Mutations in a nanobody designed against a Paracoccus siganidrum DUF7716 protein

The target was a DUF7716 domain-containing protein from Paracoccus siganidrum, and the sequence used may represent only one of its domains.

Target sequence: MMTLRKALDQFEDLTWSDAIFIDRRQPINMDTVCLIHDPDDVEDEKVDLPDVAIELGFDYLMDVQSLQSICLNMREQMPDAKVEDIFRAFLFYLKNDAFIVIQ

Starting nanobody (VHH, 125 residues): QVQLVESGGGSVQAGGSLRLSCAASGQIDSDYTLGWFRQAPGKEREGVAALLVFVGYTYYADSVKGRFTVSLDNAKNTVYLQMNSLKPEDTALYYCAARDEFPLNFLDPSEYDYWGQGTQVTVSA

Backbone model:
């Protein structure tokens, strides 16, 4: 498991076929703990969550491909983007299901 | 529509604490972004803190980071600003604001649609 900060900072190293799971009962910030795991590793299809996610009380957030697309899109618009800038783009995407546009 | 009324302002010596309240008279749901702004005499209104209700994310101006905390009590439909370690530079009229969408800049007053009338905070040396 890793923090959301680390996942955004090192997004290129994440396995594209994985998904991101978090405790959706807690506020989301850069220190939010992420489980990055194969979303198809499911024992009970009615629950549709990996056993480790169930044990942690974590729920699906997004796939790694979407996270990587958010990060790449933000770097195209702002080549010197810091992780804080990428986190803003990530929050925008969560709210709007769309990429942020910097003008 | 949302109506906002601030309270809790007052006078305090430097190093002291105050808690501002902002009572909302309309429904604040998860789509809202809530903000606190302030305006000192002769200066432009500036953003202090914001809260994205959707995910509970909070954002602060550098000048107040670590000293101020924004929160929402959904049951009371009330936004709070806890201000600790107050400085004379924090003296201002403080405004609560709201927007029912995600702002591109959390601390830009032009992106907020609903405003309170303000509550005065005075910090003496």
């Amino acid at each position: 498991m890793m923090t959301l900060r680390k996942a955004l900072d090192q997004f290129e190293d994440l396995t594209w076929s994985d998904a991101i799971f978090i405790d959706r009962r807690q506020p989301i910030n850069m220190d939010t703990v992420c489980l990055i795991h194969d979303p198809d590793d499911v024992e009970d299809e009615k629950v549709d969550l990996p056993d480790v996610a169930i044990e942690l009380g974590f729920d699906y957030l997004m796939d790694v491909q979407s996270l990587q697309s958010i990060c790449l899109n933000m770097r195209e618009q702002m080549p010197d983007a810091k992780v804080e800038d990428i986190f803003r783009a990530f929050l925008f995407y969560l709210k709007n299901d769309a990429f942020i546009v910097i003008q | 529509q949302v109506q906002l009324v601030e309270s809790g302002g007052g006078s305090v010596q430097a190093g002291g604490s105050l808690r501002l309240s902002c009572a909302a008279s309309g429904q604040i749901d998860s789509d809202y972004t809530l903000g606190w702004f302030r305006q000192a005499p002769g200066k432009e209104r500036e953003g202090v803190a914001a809260l994205l209700v959707f995910v509970g994310y909070t954002y602060y101006a550098d000048s107040v980071k670590g000293r101020f905390t924004v929160s929402l009590d959904n049951a009371k439909n009330t936004v709070y600003l806890q201000m600790n370690s107050l400085k004379p530079e924090d003296t201002a009229l403080y405004y609560c604001a709201a927007r029912d969408e995600f702002p591109l800049n959390f601390l830009d007053p032009s992106e907020y649609d609903y405003w309170g009338q303000g509550t005065q905070v005075t910090v003496s040396a």

The site comprised a helical region of the target, from Glu84 to Asn96, and loop residues Pro27 to Asn29 and Ile100 to Ile102. All structures and outcomes below came from computational predictions assessed at the interface, and none was measured. Numbering runs sequentially along each chain rather than following an antibody scheme. Mutations always refer to the nanobody, and each variant was made from and compared with the baseline, the best design up to that point. The first baseline was the starting nanobody, which could not be placed reliably on the target.

D31Q/F54L was predicted to impair binding. It removed a negative charge from CDR1 and an aromatic ring from CDR2. Neither design had a dependable binding orientation, so contacts could not explain the difference.

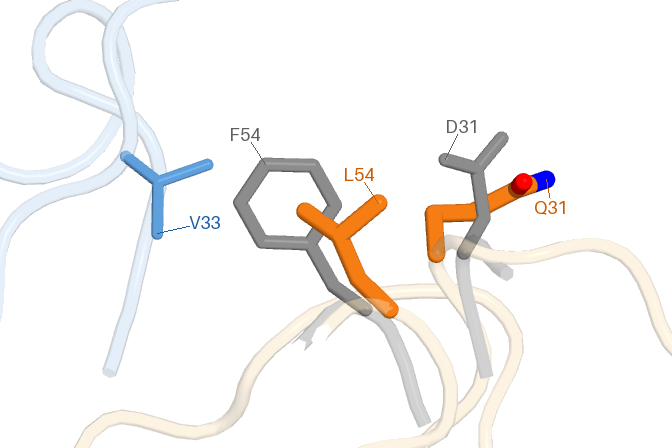
D31Q/F54L near target Val33, with the old binder laid onto the new pose; in close-ups, old side chains are gray, new ones orange and target residues blue. Only one of the repeated predictions is pictured each time, with dashes for its possible hydrogen bonds; the text goes by what most predictions agree on, which may be fewer bonds.

D31Q alone also scored below the baseline. The complex again remained uncertain, but replacing the aspartate with a neutral amide was evidently unfavorable by itself.

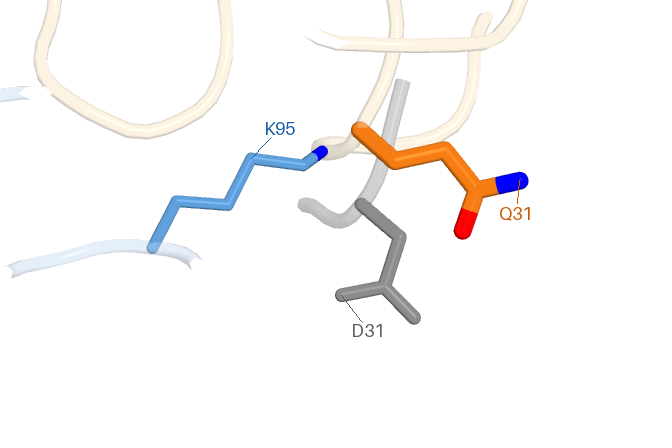
D31Q beside target Lys95.

With G56Y/F106W, computed binding went up, and a well-defined complex appeared. In CDR2, Tyr56 lay against target Pro27, while in CDR3, Trp106 rested on target Arg88 and Leu91. Broad aromatic rings suit both proline and the long arginine side chain, so either mutation could have helped anchor the nanobody. The pair became the baseline.

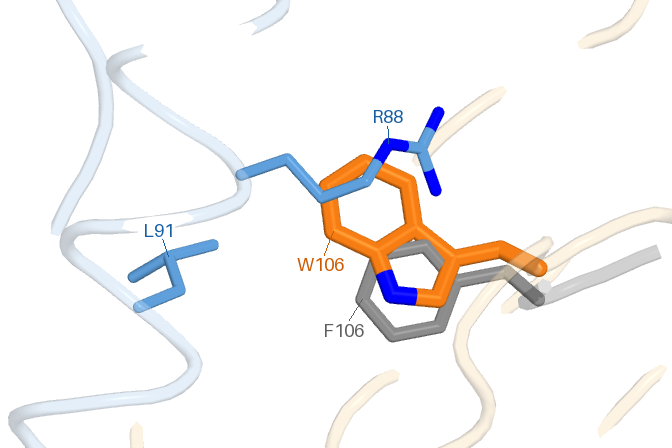
F106W with target Arg88 and Leu91.

S30F/V55G was expected to be a much weaker binder, and its position on the target became uncertain. Ser30 in CDR1 had only grazed target Lys95, whereas Val55 in CDR2 had met target Ile28 through both nonpolar contact and a backbone-to-backbone hydrogen bond. Glycine may have loosened that pairing, although the bulky Phe30 could also have interfered.

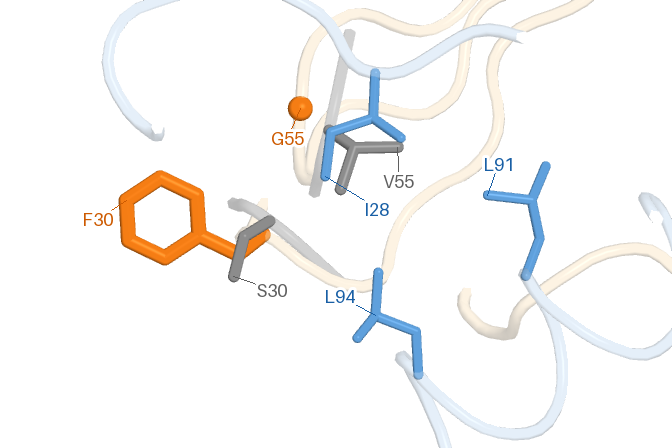
S30F/V55G laid onto the earlier design's pose, with target Ile28, Leu91 and Leu94.

L52V/F54Y scored far below the baseline and could not be docked with confidence. Within CDR2, Leu52 had made marginal contact with target Leu91, and Phe54 had covered target Leu94 and Lys95. The effects of shortening one side chain and adding a hydroxyl to the other could not be separated.

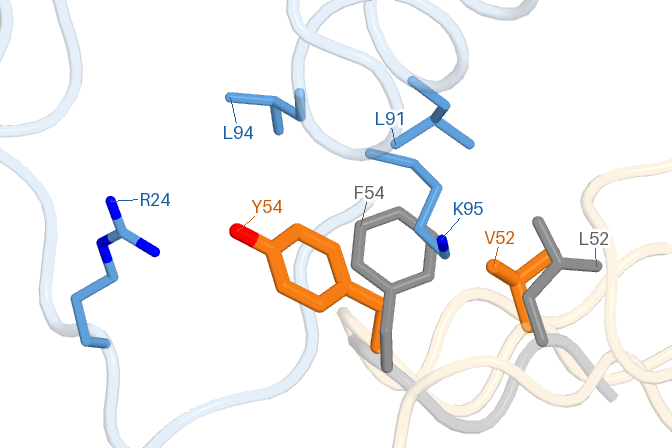
L52V/F54Y with target Leu91, Leu94 and Lys95.

Y57F/N105Y was predicted to improve binding and was carried forward. Phe57 in CDR2 kept the tyrosine's contacts with target Asn29, Phe87 and Leu91, a largely nonpolar patch that may favor a ring without a hydroxyl. In CDR3, Asn105 had just reached target Arg88, and the larger Tyr105 brushed Ile102 as well. Either change could account for the gain.

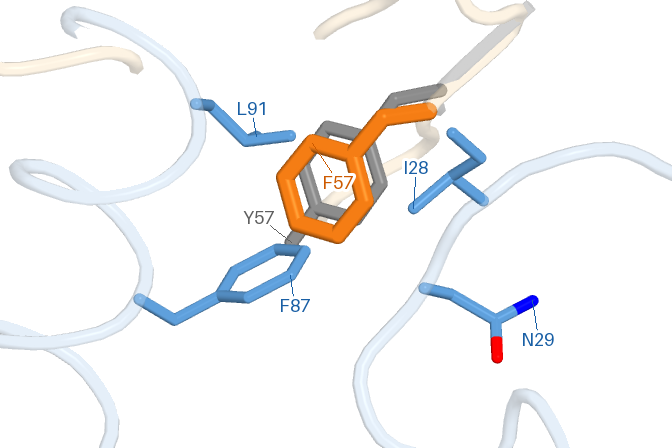
Y57F with target Asn29, Phe87 and Leu91.

Computed binding went down sharply with F54Q/L104F, and no reliable complex remained. Glutamine put a polar group where Phe54 had met target Leu94 and Lys95. Leu104 in CDR3 had lain against target Ile100 and hydrogen-bonded through its backbone to target Arg88, an arrangement that a larger ring may have disturbed.

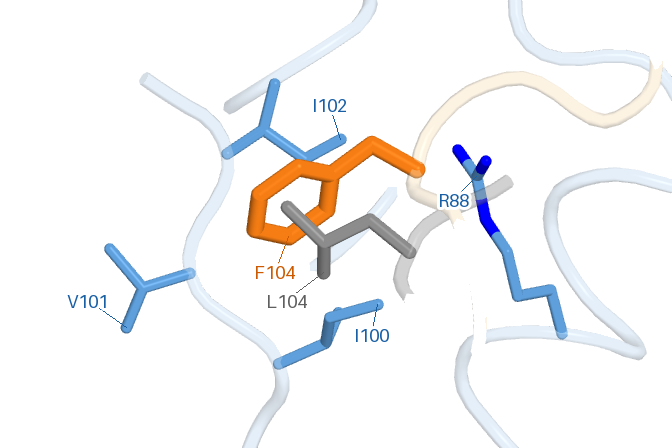
L104F with target Arg88 and Ile100.

By the model, V55M/F57I was far less likely to bind. The placement became unreliable, leaving no clear counterpart to the contacts of Val55 with target Ile28 or of Phe57 with target Asn29, Phe87 and Leu91. Both replacements were hydrophobic, which suggested that shape mattered at one or both positions.

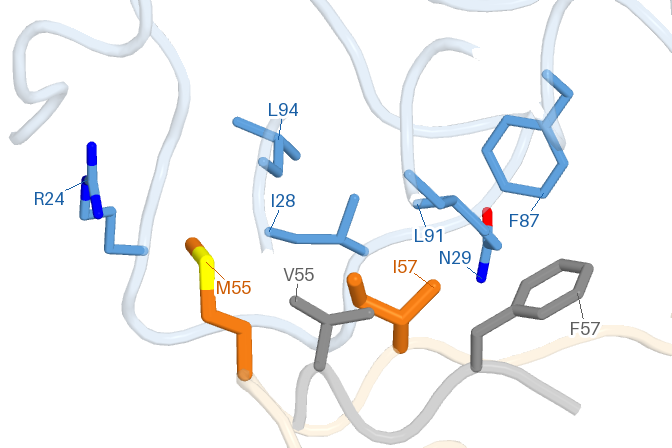
V55M/F57I with target Ile28, Asn29, Phe87 and Leu91.

F57Y/Y105L scored well below the baseline. Tyr57 touched the same target residues as phenylalanine had. Leu105 still grazed target Arg88 but no longer reached Ile102, and Tyr56 lost its contact with target Pro27. These modest losses did not fully explain so large a drop.

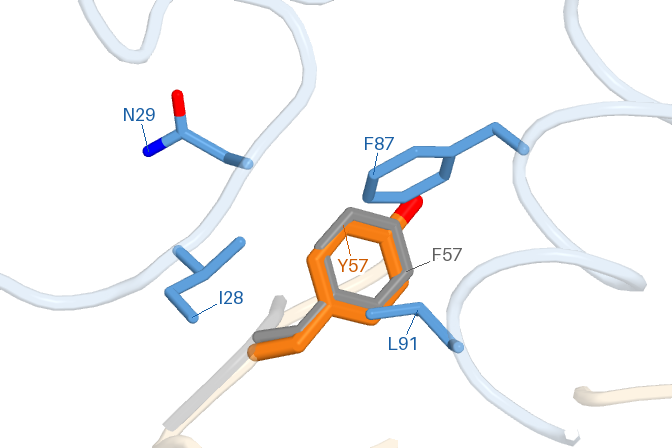
F57Y with target Asn29, Phe87 and Leu91.

L104I was expected to be a stronger binder and became the baseline. Like leucine, isoleucine contacted target Ile100 and kept the backbone hydrogen bond to target Arg88. The unchanged contacts offered no explanation, but branching closer to the backbone may have improved the fit or steadied CDR3.

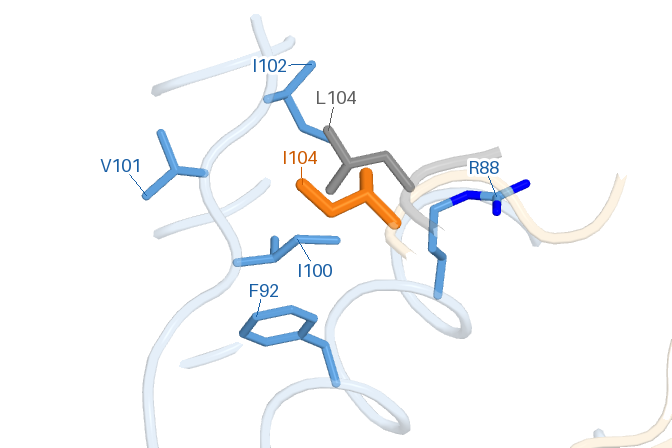
L104I with target Arg88, Phe92 and Ile100.

F54D/F57W was predicted to impair binding severely, and the nanobody lost its defined orientation. Aspartate might have complemented target Lys95, but it placed a charge where Phe54 had also covered the nonpolar Leu94. Tryptophan may have been too large for the space Phe57 occupied by target Asn29, Phe87 and Leu91.

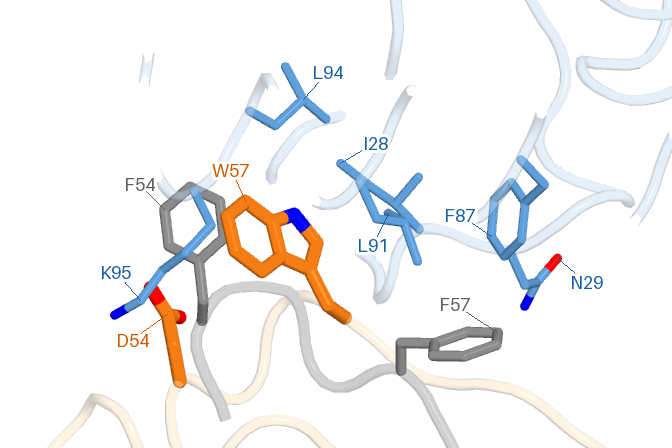
F54D/F57W with target Asn29, Phe87, Leu91, Leu94 and Lys95.

With F54W/V55R, computed binding went down steeply, and the predicted complex was no longer trustworthy. Both side chains grew, which may have crowded CDR2 where it had met target Ile28, Leu94 and Lys95. Arginine also brought a charge to the nonpolar contact with Ile28.

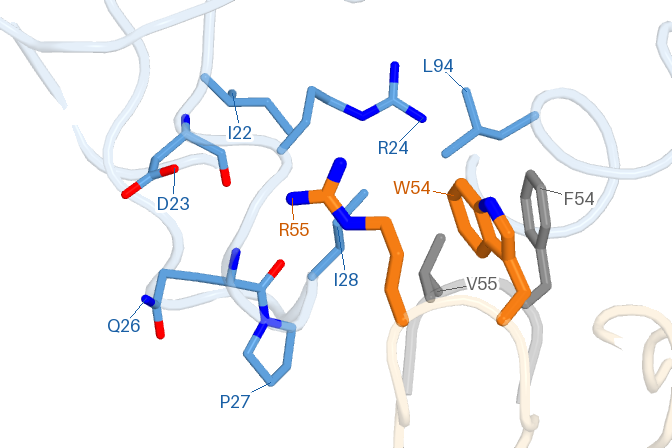
F54W/V55R laid onto the earlier design's pose, with target Ile28 and Leu94.

Y59D was less likely to bind, by the model. Tyr59 in CDR2 had both leaned on target Glu84 and hydrogen-bonded to it, whereas aspartate made no lasting contact with the target. It was probably too short to reach, and its negative charge would be unwelcome near a glutamate.

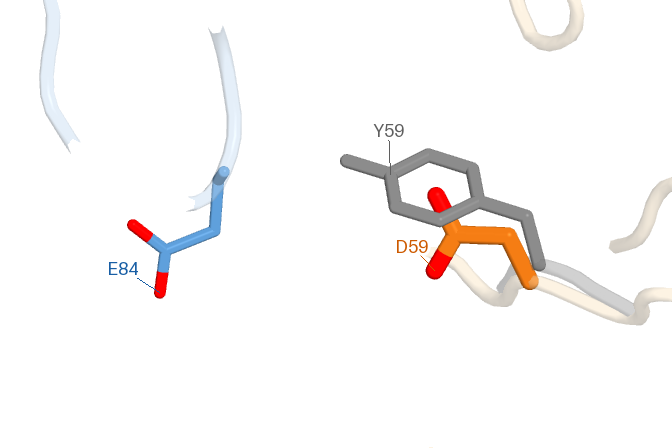
Y59D beside target Glu84.

F57L/I104T scored far below the baseline, with no dependable placement. Leucine removed the flat ring facing target Asn29, Phe87 and Leu91. Threonine kept isoleucine's branching but offered a smaller, more polar surface to target Ile100. Either could have undermined the nonpolar interface.

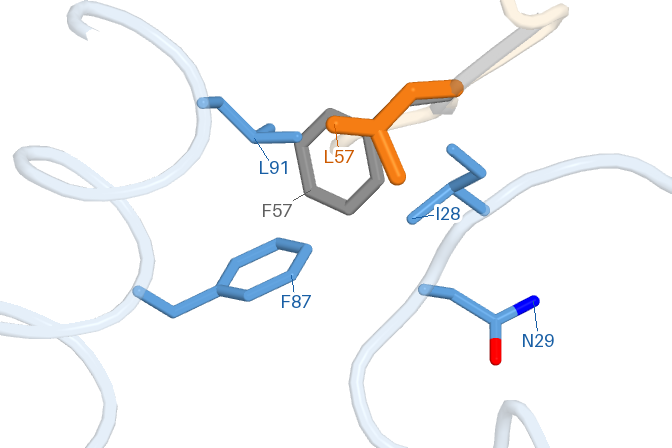
F57L laid onto the earlier design's pose, with target Asn29, Phe87 and Leu91.

F57M/Y105W was expected to be a far weaker binder and likewise failed to settle on the target. Flexible methionine may have been a poor substitute for the ring against target Phe87 and Leu91. Tryptophan also added bulk where Tyr105 had lightly met target Arg88 and Ile102.

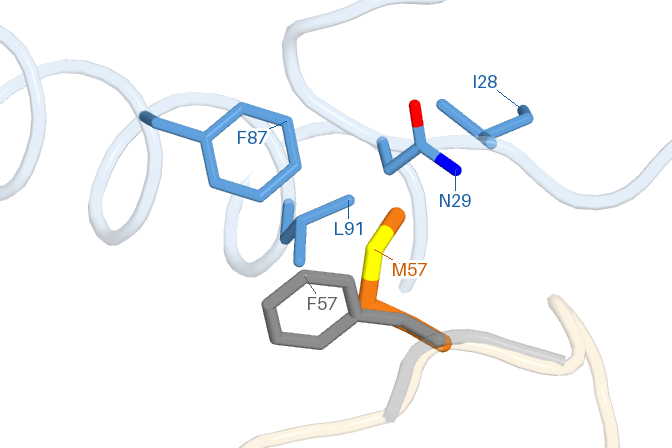
F57M laid onto the earlier design's pose, with target Asn29, Phe87 and Leu91.

For T33A/R99T, computed binding went up, and both mutations were kept. Neither position 33 in CDR1 nor position 99 in CDR3 contacted the target consistently, before or after. Any benefit was presumably indirect, perhaps because smaller side chains let the loops settle differently.

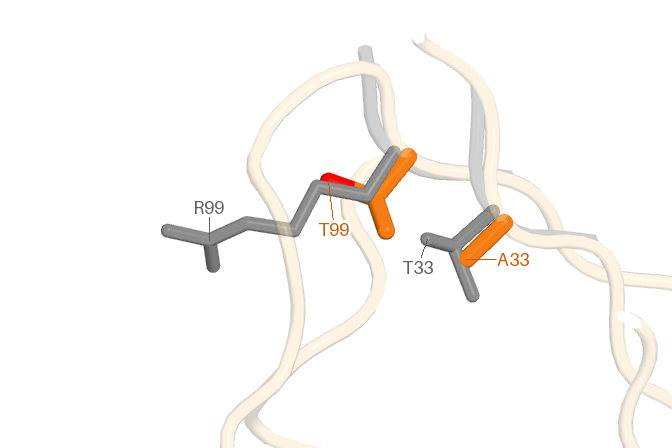
T33A/R99T, with no target residue close enough to be drawn.

Y56G/F57Y, which restored two starting residues, was predicted to impair binding. Gly56 only skimmed target Pro27, while Tyr57 retained the contacts with target Asn29, Phe87 and Leu91. Elsewhere, Val55 gained contact with target Leu91, but Tyr105 no longer rested on target Arg88. Losing the ring over Pro27 plausibly contributed, though it was not tested alone.

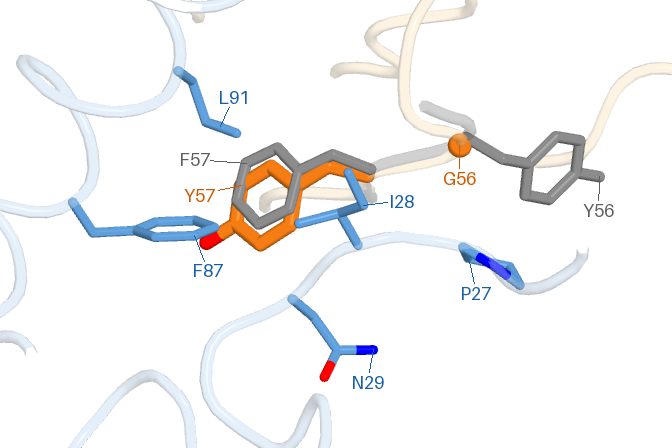
Y56G/F57Y with target Pro27, Asn29, Phe87 and Leu91.

D31Y/F57W was much less likely to bind, by the model, and its orientation could not be established. In the baseline, Asp31 formed a salt bridge with target Lys95, which neutral tyrosine could not replace. Tryptophan may again have crowded the patch formed by target Asn29, Phe87 and Leu91.

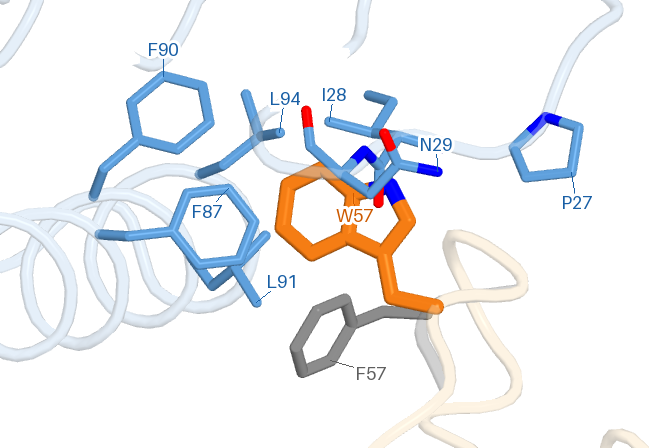
F57W laid onto the earlier design's pose, with target Asn29, Phe87 and Leu91.

F54Y/Y56F scored below the baseline. Phe56 still lay against target Pro27, and Tyr54 kept its contacts with target Leu94 and Lys95 while adding a hydrogen bond to the Leu94 backbone. However, Asp31 traded its salt bridge with target Lys95 for a backbone hydrogen bond, and Tyr105 lost its hold on target Arg88. The new bonds apparently did not repay these losses.

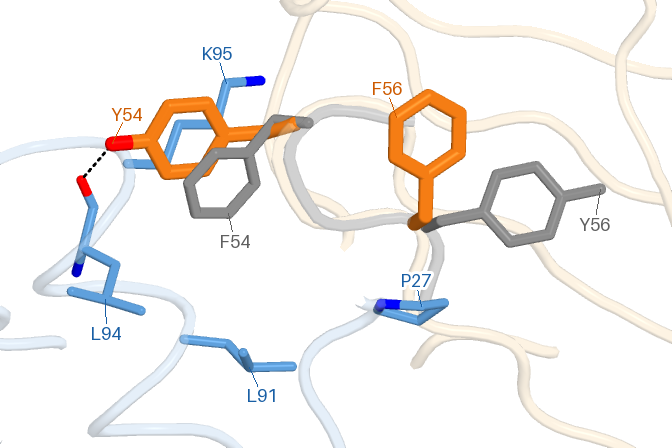
F54Y/Y56F with target Pro27, Leu94 and Lys95.

The best design overall was therefore the baseline established by T33A/R99T, which carried T33A/G56Y/Y57F/R99T/L104I/N105Y/F106W. It had a confidently modelled interface and was expected to be a far stronger binder than the starting nanobody.

Final sequence: QVQLVESGGGSVQAGGSLRLSCAASGQIDSDYALGWFRQAPGKEREGVAALLVFVYFTYYADSVKGRFTVSLDNAKNTVYLQMNSLKPEDTALYYCAATDEFPIYWLDPSEYDYWGQGTQVTVSA

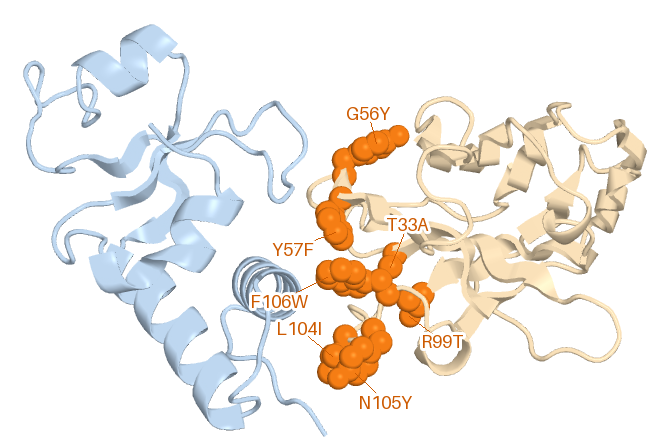
The whole final complex, with the target pale blue, the binder pale orange and side chains that differ from the start shown as orange spheres.

The predictions favored a largely aromatic surface over the target's helical region. Nanobody Phe54 covered target Leu94 and Lys95, Phe57 met Asn29, Phe87 and Leu91, and the unmutated Phe102 lay against Leu91, Phe92 and Lys95. Nanobody Trp106 contacted target Phe87, Arg88 and Leu91, with Tyr105 also on Arg88. Toward the target's loops, the model favored a ring at nanobody position 56 for Pro27 and branched nonpolar residues at 55 and 104. Val55 paired with the backbone of target Ile28, while Ile104 met target Phe92 and Ile100 and hydrogen-bonded through its backbone to Arg88. The preferred polar partners were an acid at nanobody position 31 for target Lys95 and a tyrosine at 59 for target Glu84.

The predictions argued against removing the charge at nanobody position 31 or placing an acid at 59. Every variant that replaced Phe54 or Val55, put tryptophan or a nonaromatic residue at 57, or put phenylalanine or threonine at 104 also fared worse. Because those changes were all made in pairs, they indicate substitutions to treat with caution rather than the cost of each one alone.